The target is RsbW from Cyanobacteriota, a member of the anti-sigma factor family; the sequence used here may represent a single domain. The site is a largely helical surface on which exposed leucines are bordered by charged and polar side chains.

Target sequence: MPLPQITPLQVPSSLDSLAKVLSWFDQLYQSFIPKSVWLRCQLALAEGFTNAVRHAHKGLSSDLQIDLEVTVLEQQVEIRIWDFGSPFDLMKQIKDLPTDIDHHSGGGRGLKLMRDIADYLSYEQEEDGRNCLLIVKQFSTDY

Starting 64-residue minibinder: MSEREELIIEYRQAPILLIWYSHFLEKAMKQFGDGDDEDLIEYLKDRIAELREEIREYRRELRR

This is the structural model for those sequences.
Amino acid sequence: MPLPQITPLQVPSSLDSLAKVLSWFDQLYQSFIPKSVWLRCQLALAEGFTNAVRHAHKGLSSDLQIDLEVTVLEQQVEIRIWDFGSPFDLMKQIKDLPTDIDHHSGGGRGLKLMRDIADYLSYEQEEDGRNCLLIVKQFSTDY
Amino acid sequence: MSEREELIIEYRQAPILLIWYSHFLEKAMKQFGDGDDEDLIEYLKDRIAELREEIREYRRELRR
Repeated sequence: MPLPQITPLQVPSSLDSLAKVLSWFDQLYQSFIPKSVWLRCQLALAEGFTNAVRHAHKGLSSDLQIDLEVTVLEQQVEIRIWDFGSPFDLMKQIKDLPTDIDHHSGGGRGLKLMRDIADYLSYEQEEDGRNCLLIVKQFSTDY
Repeated sequence: MSEREELIIEYRQAPILLIWYSHFLEKAMKQFGDGDDEDLIEYLKDRIAELREEIREYRRELRR
């Protein structure tokens, strides 16, 4: 496939959508990407999507749609997840995570995983009023 | 939404997450021996144990 490969998906805001989201992500795999990197990206996607459903859209209708976008480049994968939640709460939680969360209850463990996986992680409100979670993972290929 | 209604939602969601973390653990363990996934395996085992305990806690709370 020519690069960059940019692939969108839209699903309802429900954890029942996880199967479709994760299967869709796996279909984008390219053999030049290390499998360990791809698995970590898939896990980060699951955590980011779960966060959008459980925390950013808490109390909102499951009819609300979540937009996703995966970009595959020669040496990195980018995952974008759009939601309508408050951007202040998520970024504060990410920044305030302790370095060594061993027995954290609740949602902080998923946020720590995304922070630990990503080479770059941001959550910013866009001009259309949606928030975009951006997870970037870089990798090396031989050659 | 009431505190109890939120608890019911969380109780219904936790098994879905447990299924997916179990899938991730299986994938990571198939890659074990290539030398780079031990910390991920430990994370997944800990998260699965936490979710199982959360499900037990939710069940006890919902019975009150």

All structures and outcomes described here are computational predictions, and none has been checked by experiment. The binder's first helix lies along target Leu15, Leu18, Leu22 and Leu39, its second reaches target Arg40, Arg109 and Leu113, and both meet target Leu43 and Glu47. Every substitution is in the binder. Each candidate is made from, and compared with, the best design so far, called the template.

Changing leucine 40 to isoleucine is predicted to strengthen binding. This second-helix residue keeps its packing against target Arg40 and Leu43 but gives up target Leu39, while binder Tyr21 loses target Leu43. The contacts alone do not explain the gain. Ile40 enters the template.

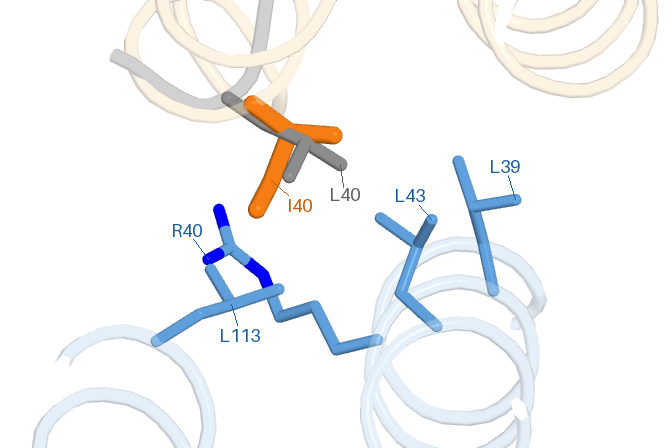
Leucine 40 (gray, old side chain) to isoleucine (orange, new side chain), with target Leu39, Arg40 and Leu43 in blue. Throughout, dashed lines are the polar contacts of just the one model drawn; the text follows the consensus of the predictions, so the two can differ.

Tyrosine 43 to lysine is strongly disfavored by the calculation. From the second helix, the tyrosine hydrogen-bonds to target Glu47 and rests against target Arg109 and Leu113. Lysine retains only the leucine contact and forms a salt bridge with target Asp116. The new ion pair apparently cannot repay the losses, which extend to the first helix.

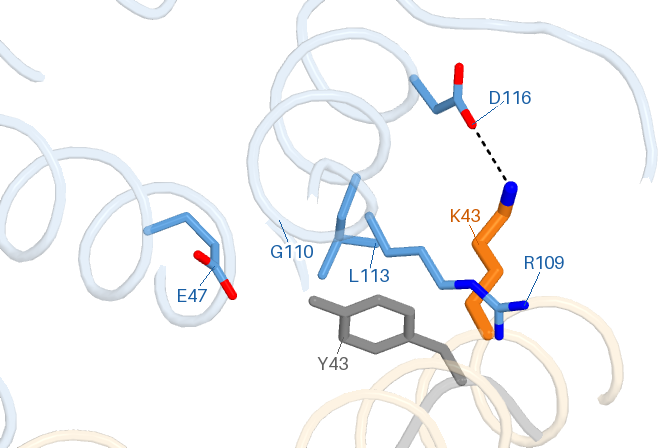
Tyrosine 43 to lysine, with target Glu47, Arg109, Leu113 and Asp116.

With leucine 17 to histidine, the modelled interaction gets much weaker. This first-helix position stays against target Leu15 but exchanges target Thr50 for Leu18, and neighboring binder Ile16 loses its contact with target Leu15. A polar ring is probably a poor match for this leucine-rich patch.

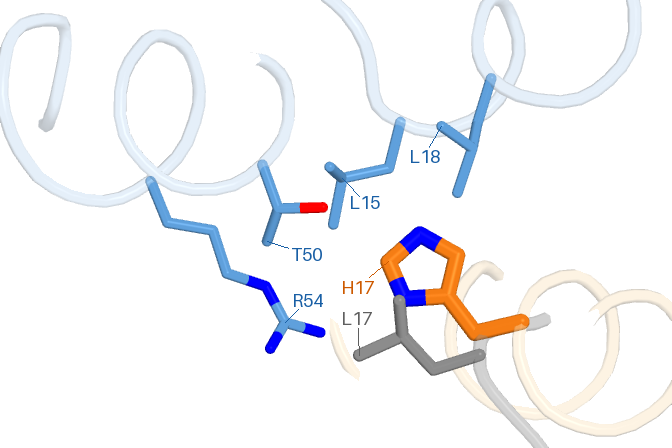
Leucine 17 to histidine, with target Leu15, Leu18 and Thr50.

A candidate combining tryptophan 20 to phenylalanine, alanine 28 to leucine, leucine 44 to histidine and arginine 47 to lysine comes out far behind in the prediction. In the template, Trp20 covers target Leu18, Ala19 and Leu22, Ala28 grazes target Leu39, Leu44 meets target Leu43, and Arg47 lies near target Arg54. The altered binder cannot be placed reliably, so its contacts are unknown and no single substitution can be blamed.

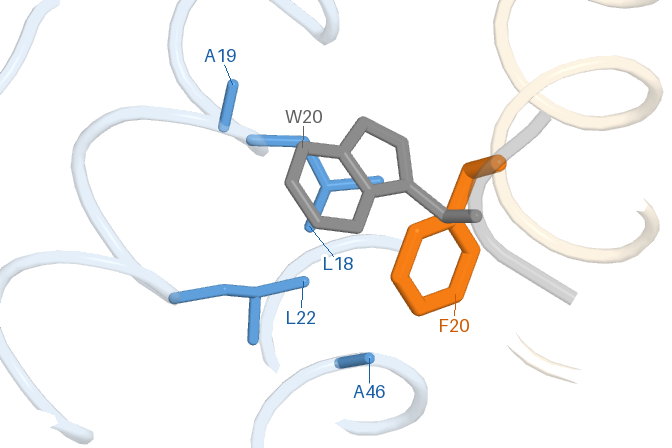
Tryptophan 20 to phenylalanine, with target Leu18, Ala19 and Leu22.

Leucine 44 to arginine is predicted to weaken binding greatly. The second-helix leucine packs against target Leu43, whereas arginine finds no stable partner on the target. Binder Phe24 also loses target Leu39, Leu43 and Ala46. Although binder Leu25 and Phe32 gain contacts, a long, charged side chain here seems to disturb the hydrophobic center of the interface.

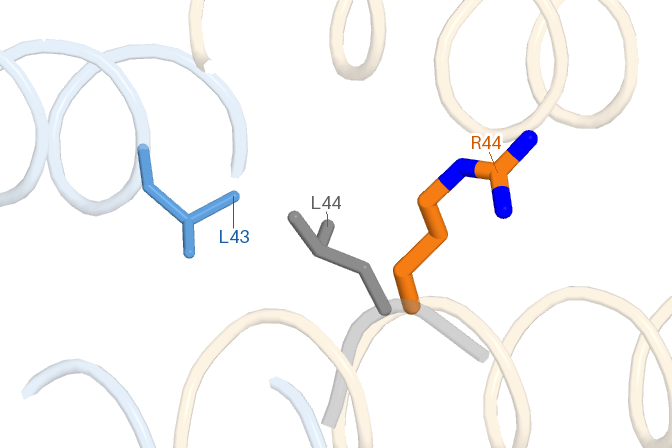
Leucine 44 to arginine, beside target Leu43.

The calculation favors tryptophan 20 to valine. The smaller first-helix residue relinquishes target Ala19 but still reaches target Leu18 and Leu22. Binder Tyr21 regains target Leu43, and Phe32, in the binder's loop, settles against target Ser36 and Leu39. Removing the bulky indole may let the rest of the binder seat more closely while keeping this position nonpolar. Val20 joins Ile40 in the template.

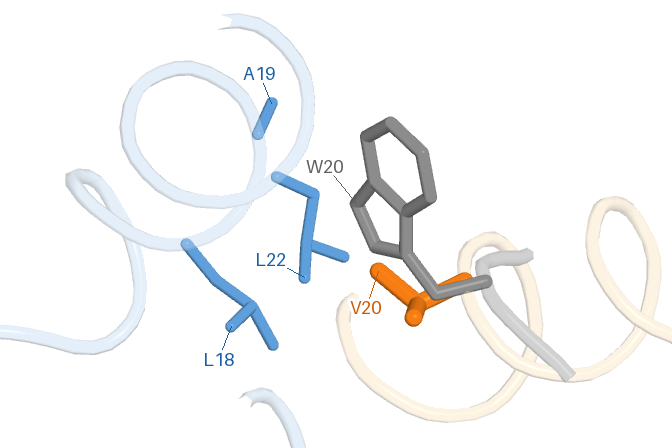
Tryptophan 20 to valine, with target Leu18, Ala19 and Leu22.

On this template, leucine 17 to histidine is again computed to be highly unfavorable. Histidine keeps target Leu15 and loses target Thr50. That loss occurs in both backgrounds, suggesting that aliphatic packing against the threonine is worth preserving.

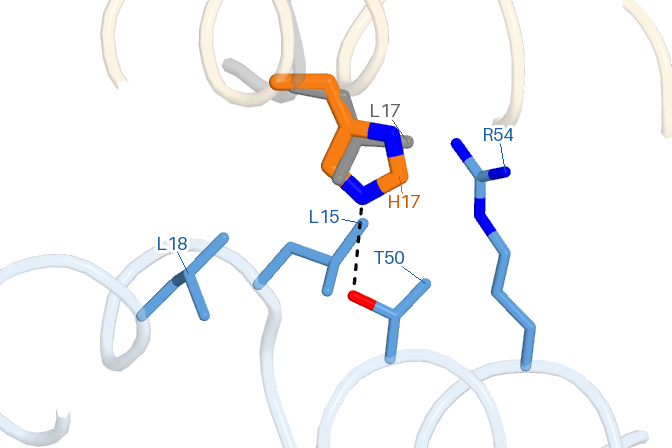
Leucine 17 to histidine, near target Leu15, Thr50 and Arg54.

Tyrosine 43 to methionine makes the modelled interaction much weaker. Methionine lies against target Leu113 and Ile117, giving up the ring's contacts with target Leu43 and Arg109 and the hydroxyl's hydrogen bond to target Glu47. Binder Val20 also parts from target Leu22. In this background, the flexible side chain appears unable to make up for what the tyrosine supplies.

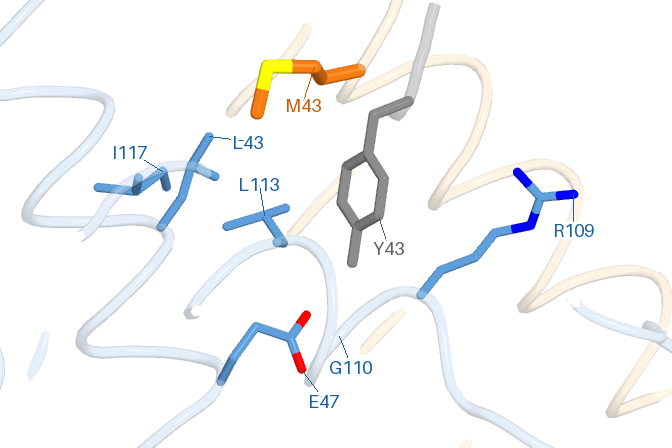
Tyrosine 43 to methionine, with target Glu47, Arg109, Leu113 and Ile117.

Together, leucine 17 to threonine, tyrosine 21 to glutamate, isoleucine 40 to leucine and aspartate 46 to glutamate are heavily disfavored by the calculation. No dependable binding geometry emerges. The template's Tyr21 packs against target Leu43 and hydrogen-bonds to target Glu47, so a glutamate there could be repelled, and threonine offers less nonpolar surface to target Leu15. Neither possibility is isolated by this candidate.

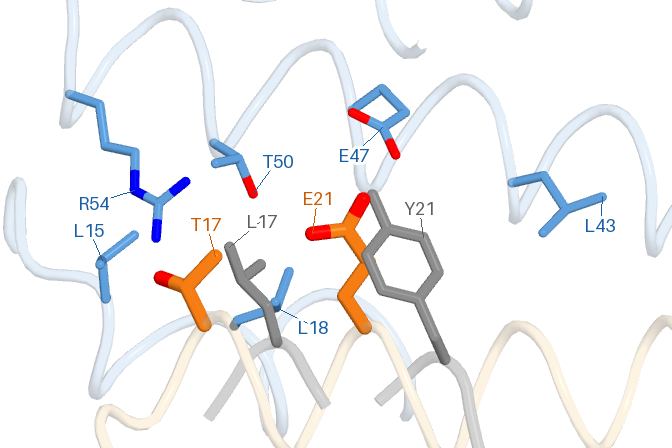
Leucine 17 to threonine and tyrosine 21 to glutamate, with target Leu15, Leu43, Glu47 and Thr50.

Phenylalanine 24 to tyrosine falls far behind in the prediction. The first-helix ring sits among target Leu22, Leu39, Gln42, Leu43 and Ala46, and tyrosine keeps all but the alanine. Binder Tyr21 also loses its packing against target Leu43 and Glu47. This mostly nonpolar pocket probably has little room for an added hydroxyl, which is also costly to remove from water.

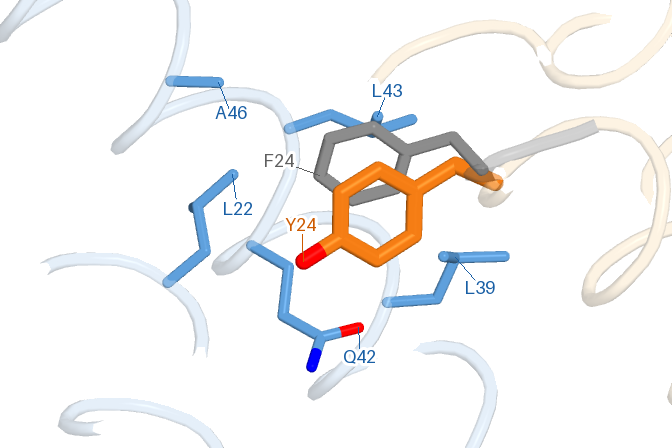
Phenylalanine 24 to tyrosine, among target Leu22, Leu39, Gln42, Leu43 and Ala46.

Arginine 47 to isoleucine is predicted to weaken binding. The second-helix arginine lies close to the like-charged target Arg54, but also packs against target Gly106 and Arg109. Isoleucine removes the possible repulsion yet reaches only target Arg109, and binder Val20 loses target Leu22. The arginine's length may be worth more than its electrostatic cost.

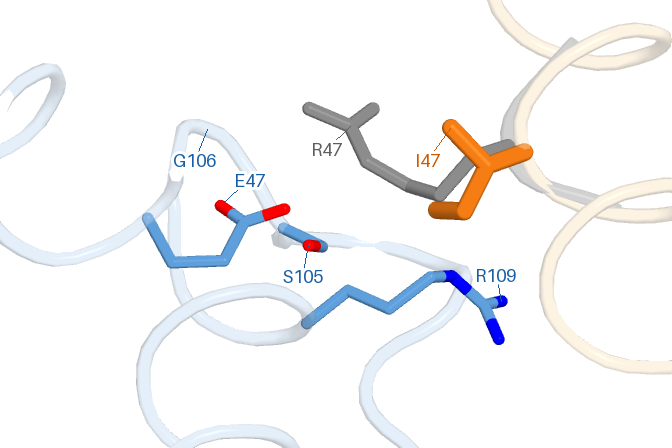
Arginine 47 to isoleucine, with target Glu47, Gly106 and Arg109.

Glutamate 10 to methionine leaves predicted binding essentially unchanged. Either side chain merely brushes target Arg54 from the first helix, consistent with a peripheral position. A new hydrogen bond from the backbone of binder Asp36 to target Arg40 brings no evident benefit, and the template keeps Glu10.

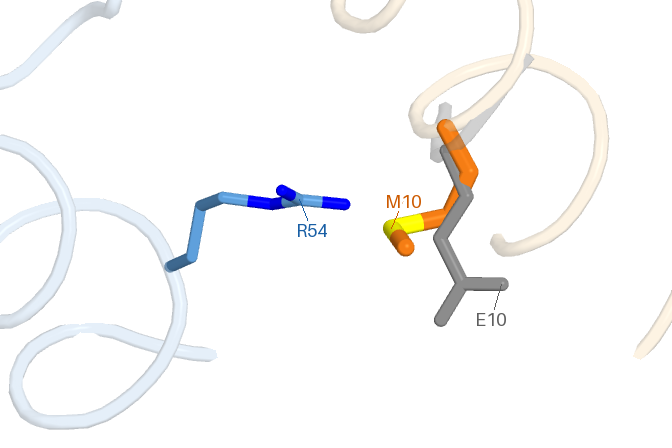
Glutamate 10 to methionine, beside target Arg54.

Aspartate 46 to serine is computed to be about neutral. A second-helix salt bridge with target Arg109 becomes a hydrogen bond to the same residue, suggesting that an uncharged polar partner serves about as well. The substitution is not carried forward.

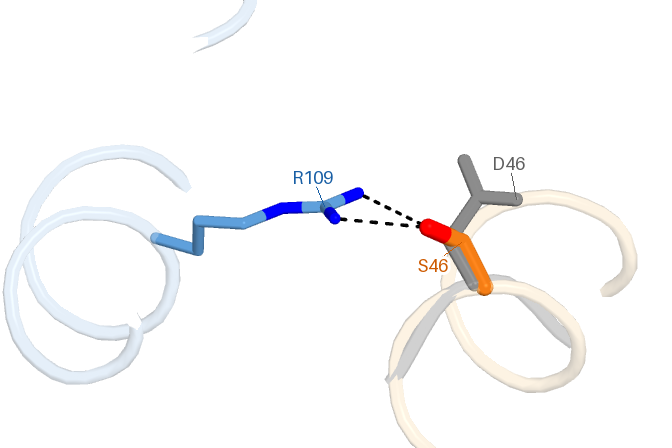
Aspartate 46 to serine, beside target Arg109.

For tyrosine 43 to leucine, the modelled interaction gets far weaker. Leucine makes only glancing contact with target Lys112, losing both the hydrogen bond to target Glu47 and the packing against target Leu43, Arg109 and Leu113. Hydrophobicity alone seems insufficient here, and reach and shape probably matter too.

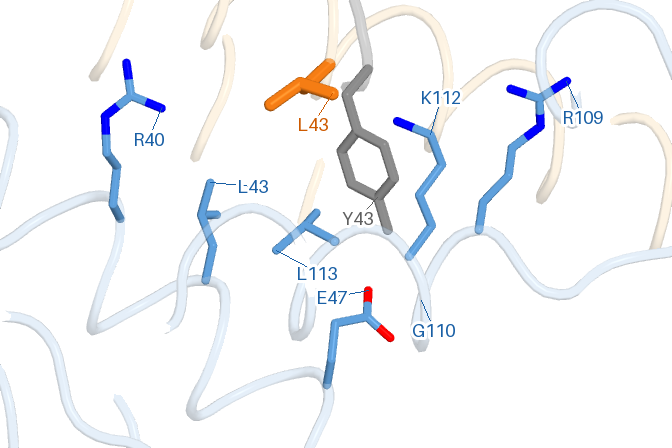
Tyrosine 43 to leucine, with target Leu43, Glu47, Arg109, Lys112 and Leu113.

The combination of glutamate 6 to glutamine, phenylalanine 24 to glutamine, alanine 28 to methionine and leucine 44 to methionine is computed to be very unfavorable. The binder's position on the target becomes uncertain. Its Glu6 and Ala28 only skim target Lys58 and Leu39 in the template, whereas Phe24 and Leu44 both pack against target Leu43. Loss of the phenyl ring is a plausible cause, but cannot be separated from the other changes.

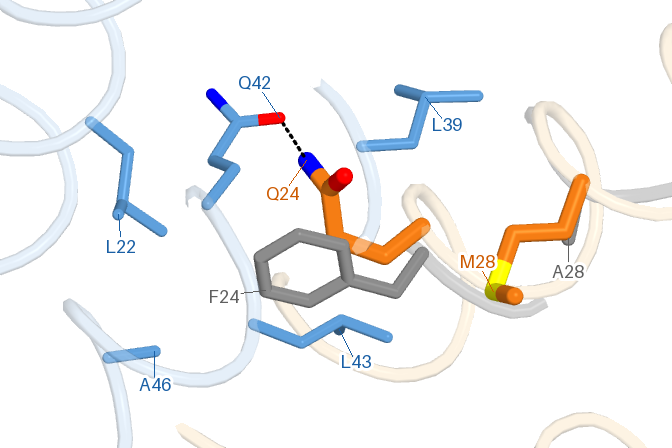
Phenylalanine 24 to glutamine and alanine 28 to methionine, with target Leu22, Leu39, Leu43 and Ala46.

A candidate carrying glutamate 6 to methionine, lysine 27 to glycine, phenylalanine 32 to tyrosine and tyrosine 43 to methionine is predicted to bind much more weakly. Binder Met6 packs against target Lys58, Tyr32 hydrogen-bonds to the backbone of target Ser36, and Met43 meets target Leu113 and Asp116. Glycine, which tends to destabilize helices, removes the lysine's salt bridge with target Asp26 and hydrogen bond to target Gln42. The binder shifts, drawing its Leu17 off target Leu15 and its Phe24 off target Ala46. Any of the substitutions could contribute.

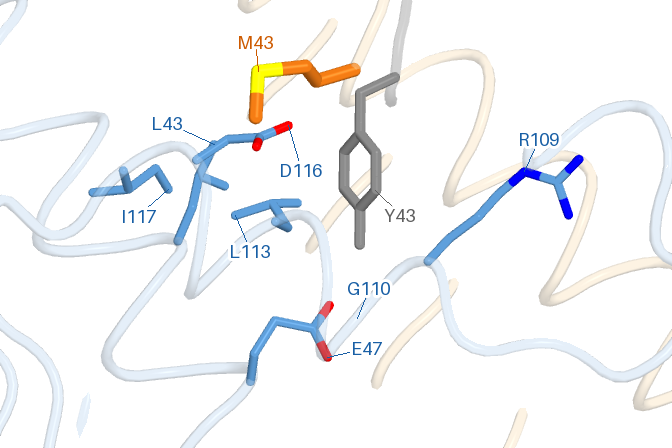
Tyrosine 43 to methionine, with target Glu47, Leu113 and Asp116.

The calculation is largely indifferent to glutamate 54 to aspartate. Neither acid holds a persistent target contact from this second-helix position, so shortening the side chain has little to disturb. Glu54 stays in the template.

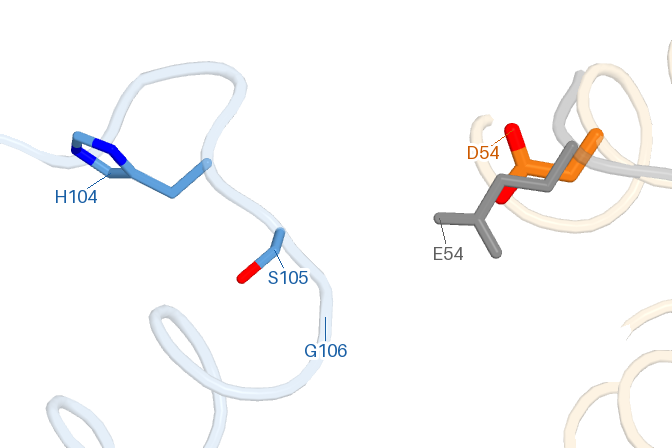
Glutamate 54 to aspartate, with target His104, Ser105 and Gly106.

Glutamine 13 to valine, lysine 27 to histidine, isoleucine 40 to glutamate and arginine 47 to methionine jointly come out far behind in the prediction. Binder Val13 cannot keep the glutamine's hydrogen bond to target Arg54, and His27 loses the lysine's links to target Asp26 and Gln42. Binder Glu40 gains a salt bridge with target Arg40 but leaves target Leu43, while Met47 retains only target Arg109. The binder also moves on the site. New charge pairing apparently fails to offset these losses, although the individual effects are unresolved.

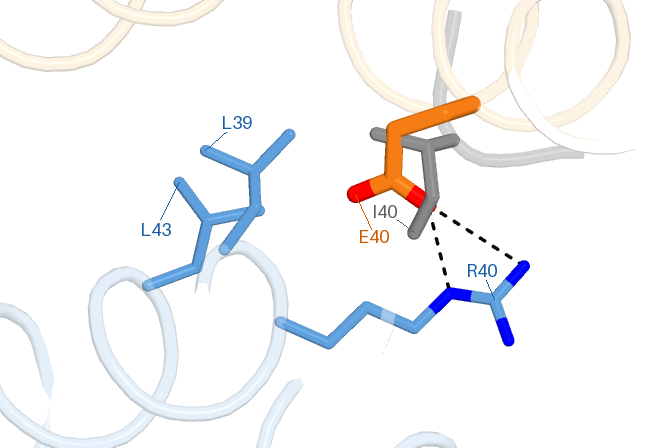
Isoleucine 40 to glutamate, with the old binder superimposed on the new pose and target Leu39, Arg40 and Leu43 drawn.

Glutamate 6 to isoleucine, aspartate 37 to histidine, tyrosine 43 to methionine and leucine 44 to isoleucine are together predicted to strengthen binding. Near the start of the first helix, Ile6 turns a marginal contact into packing against target Lys58 and Gly59. In the binder's loop, His37 rests on target Ser36 and hydrogen-bonds to target Arg40, replacing the aspartate's hydrogen bond and salt bridge. Binder Ile44 preserves contact with target Leu43. Binder Met43 lacks the tyrosine's bond to target Glu47 but lies against target Leu113 and Asp116.

Elsewhere, binder Tyr21 gains target Leu113 and binder Gln13 hydrogen-bonds to target Ser14, while binder Leu17 and Lys27 lose target Leu15 and Leu39, respectively. Because Met43 is strongly disfavored alone and in a different combination, its companions here presumably accommodate it or outweigh its cost. None can be credited individually, and all are carried forward.

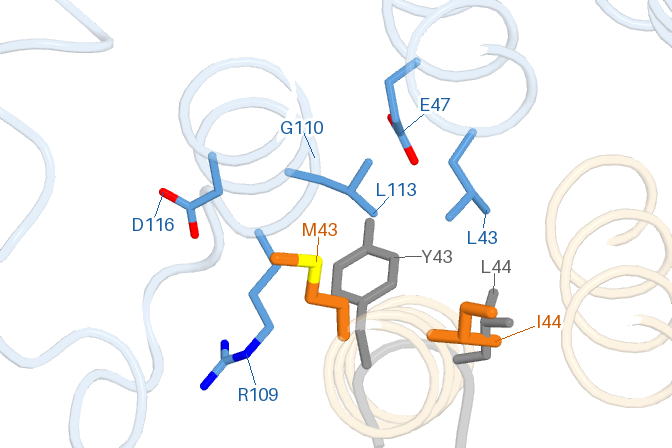
Tyrosine 43 to methionine and leucine 44 to isoleucine, with target Leu43, Glu47, Leu113 and Asp116.

This candidate is the best overall and comes out far ahead of the starting design in the prediction, with a confidently modelled interface. It differs from the start by Ile6, Val20, His37, Ile40, Met43 and Ile44.

Final sequence: MSEREILIIEYRQAPILLIVYSHFLEKAMKQFGDGDHEDIIEMIKDRIAELREEIREYRRELRR

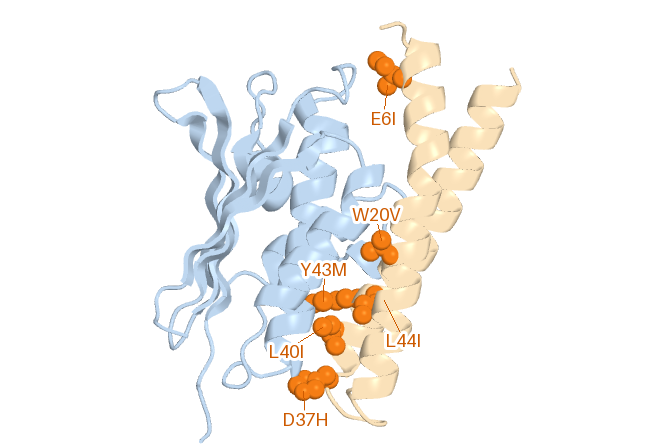
The whole final complex, with the target in pale blue, the binder in pale orange and side chains that differ from the start as orange spheres.

Against this target, the predictions favor a closely fitted nonpolar face over the exposed leucines. On the binder's first helix, that means leucine at 17 against target Thr50, compact valine at 20 against target Leu18 and Leu22, and phenylalanine at 24 reaching target Ala46. Binder Tyr21, never varied alone, combines packing with a hydrogen bond to target Glu47. On the second helix, the predictions favor isoleucine at 40 and an aliphatic residue at 44, facing target Arg40 and Leu43. Binder position 43, facing target Leu113, depends on context: tyrosine is preferred to every single substitution tried, and methionine comes out ahead only alongside Ile6, His37 and Ile44.

Around this core, the favored design pairs binder Lys27, Asp39, Arg47 and Glu50 with target Asp26, Arg40, Glu47 and Arg109, respectively, while binder positions 10, 46 and 54 tolerate the changes tried. The calculations argue against histidine at 17, an added hydroxyl at 24, lysine or leucine at 43, arginine at 44, and shortening Arg47 to isoleucine. They do not reward a new salt bridge that comes at the expense of central packing.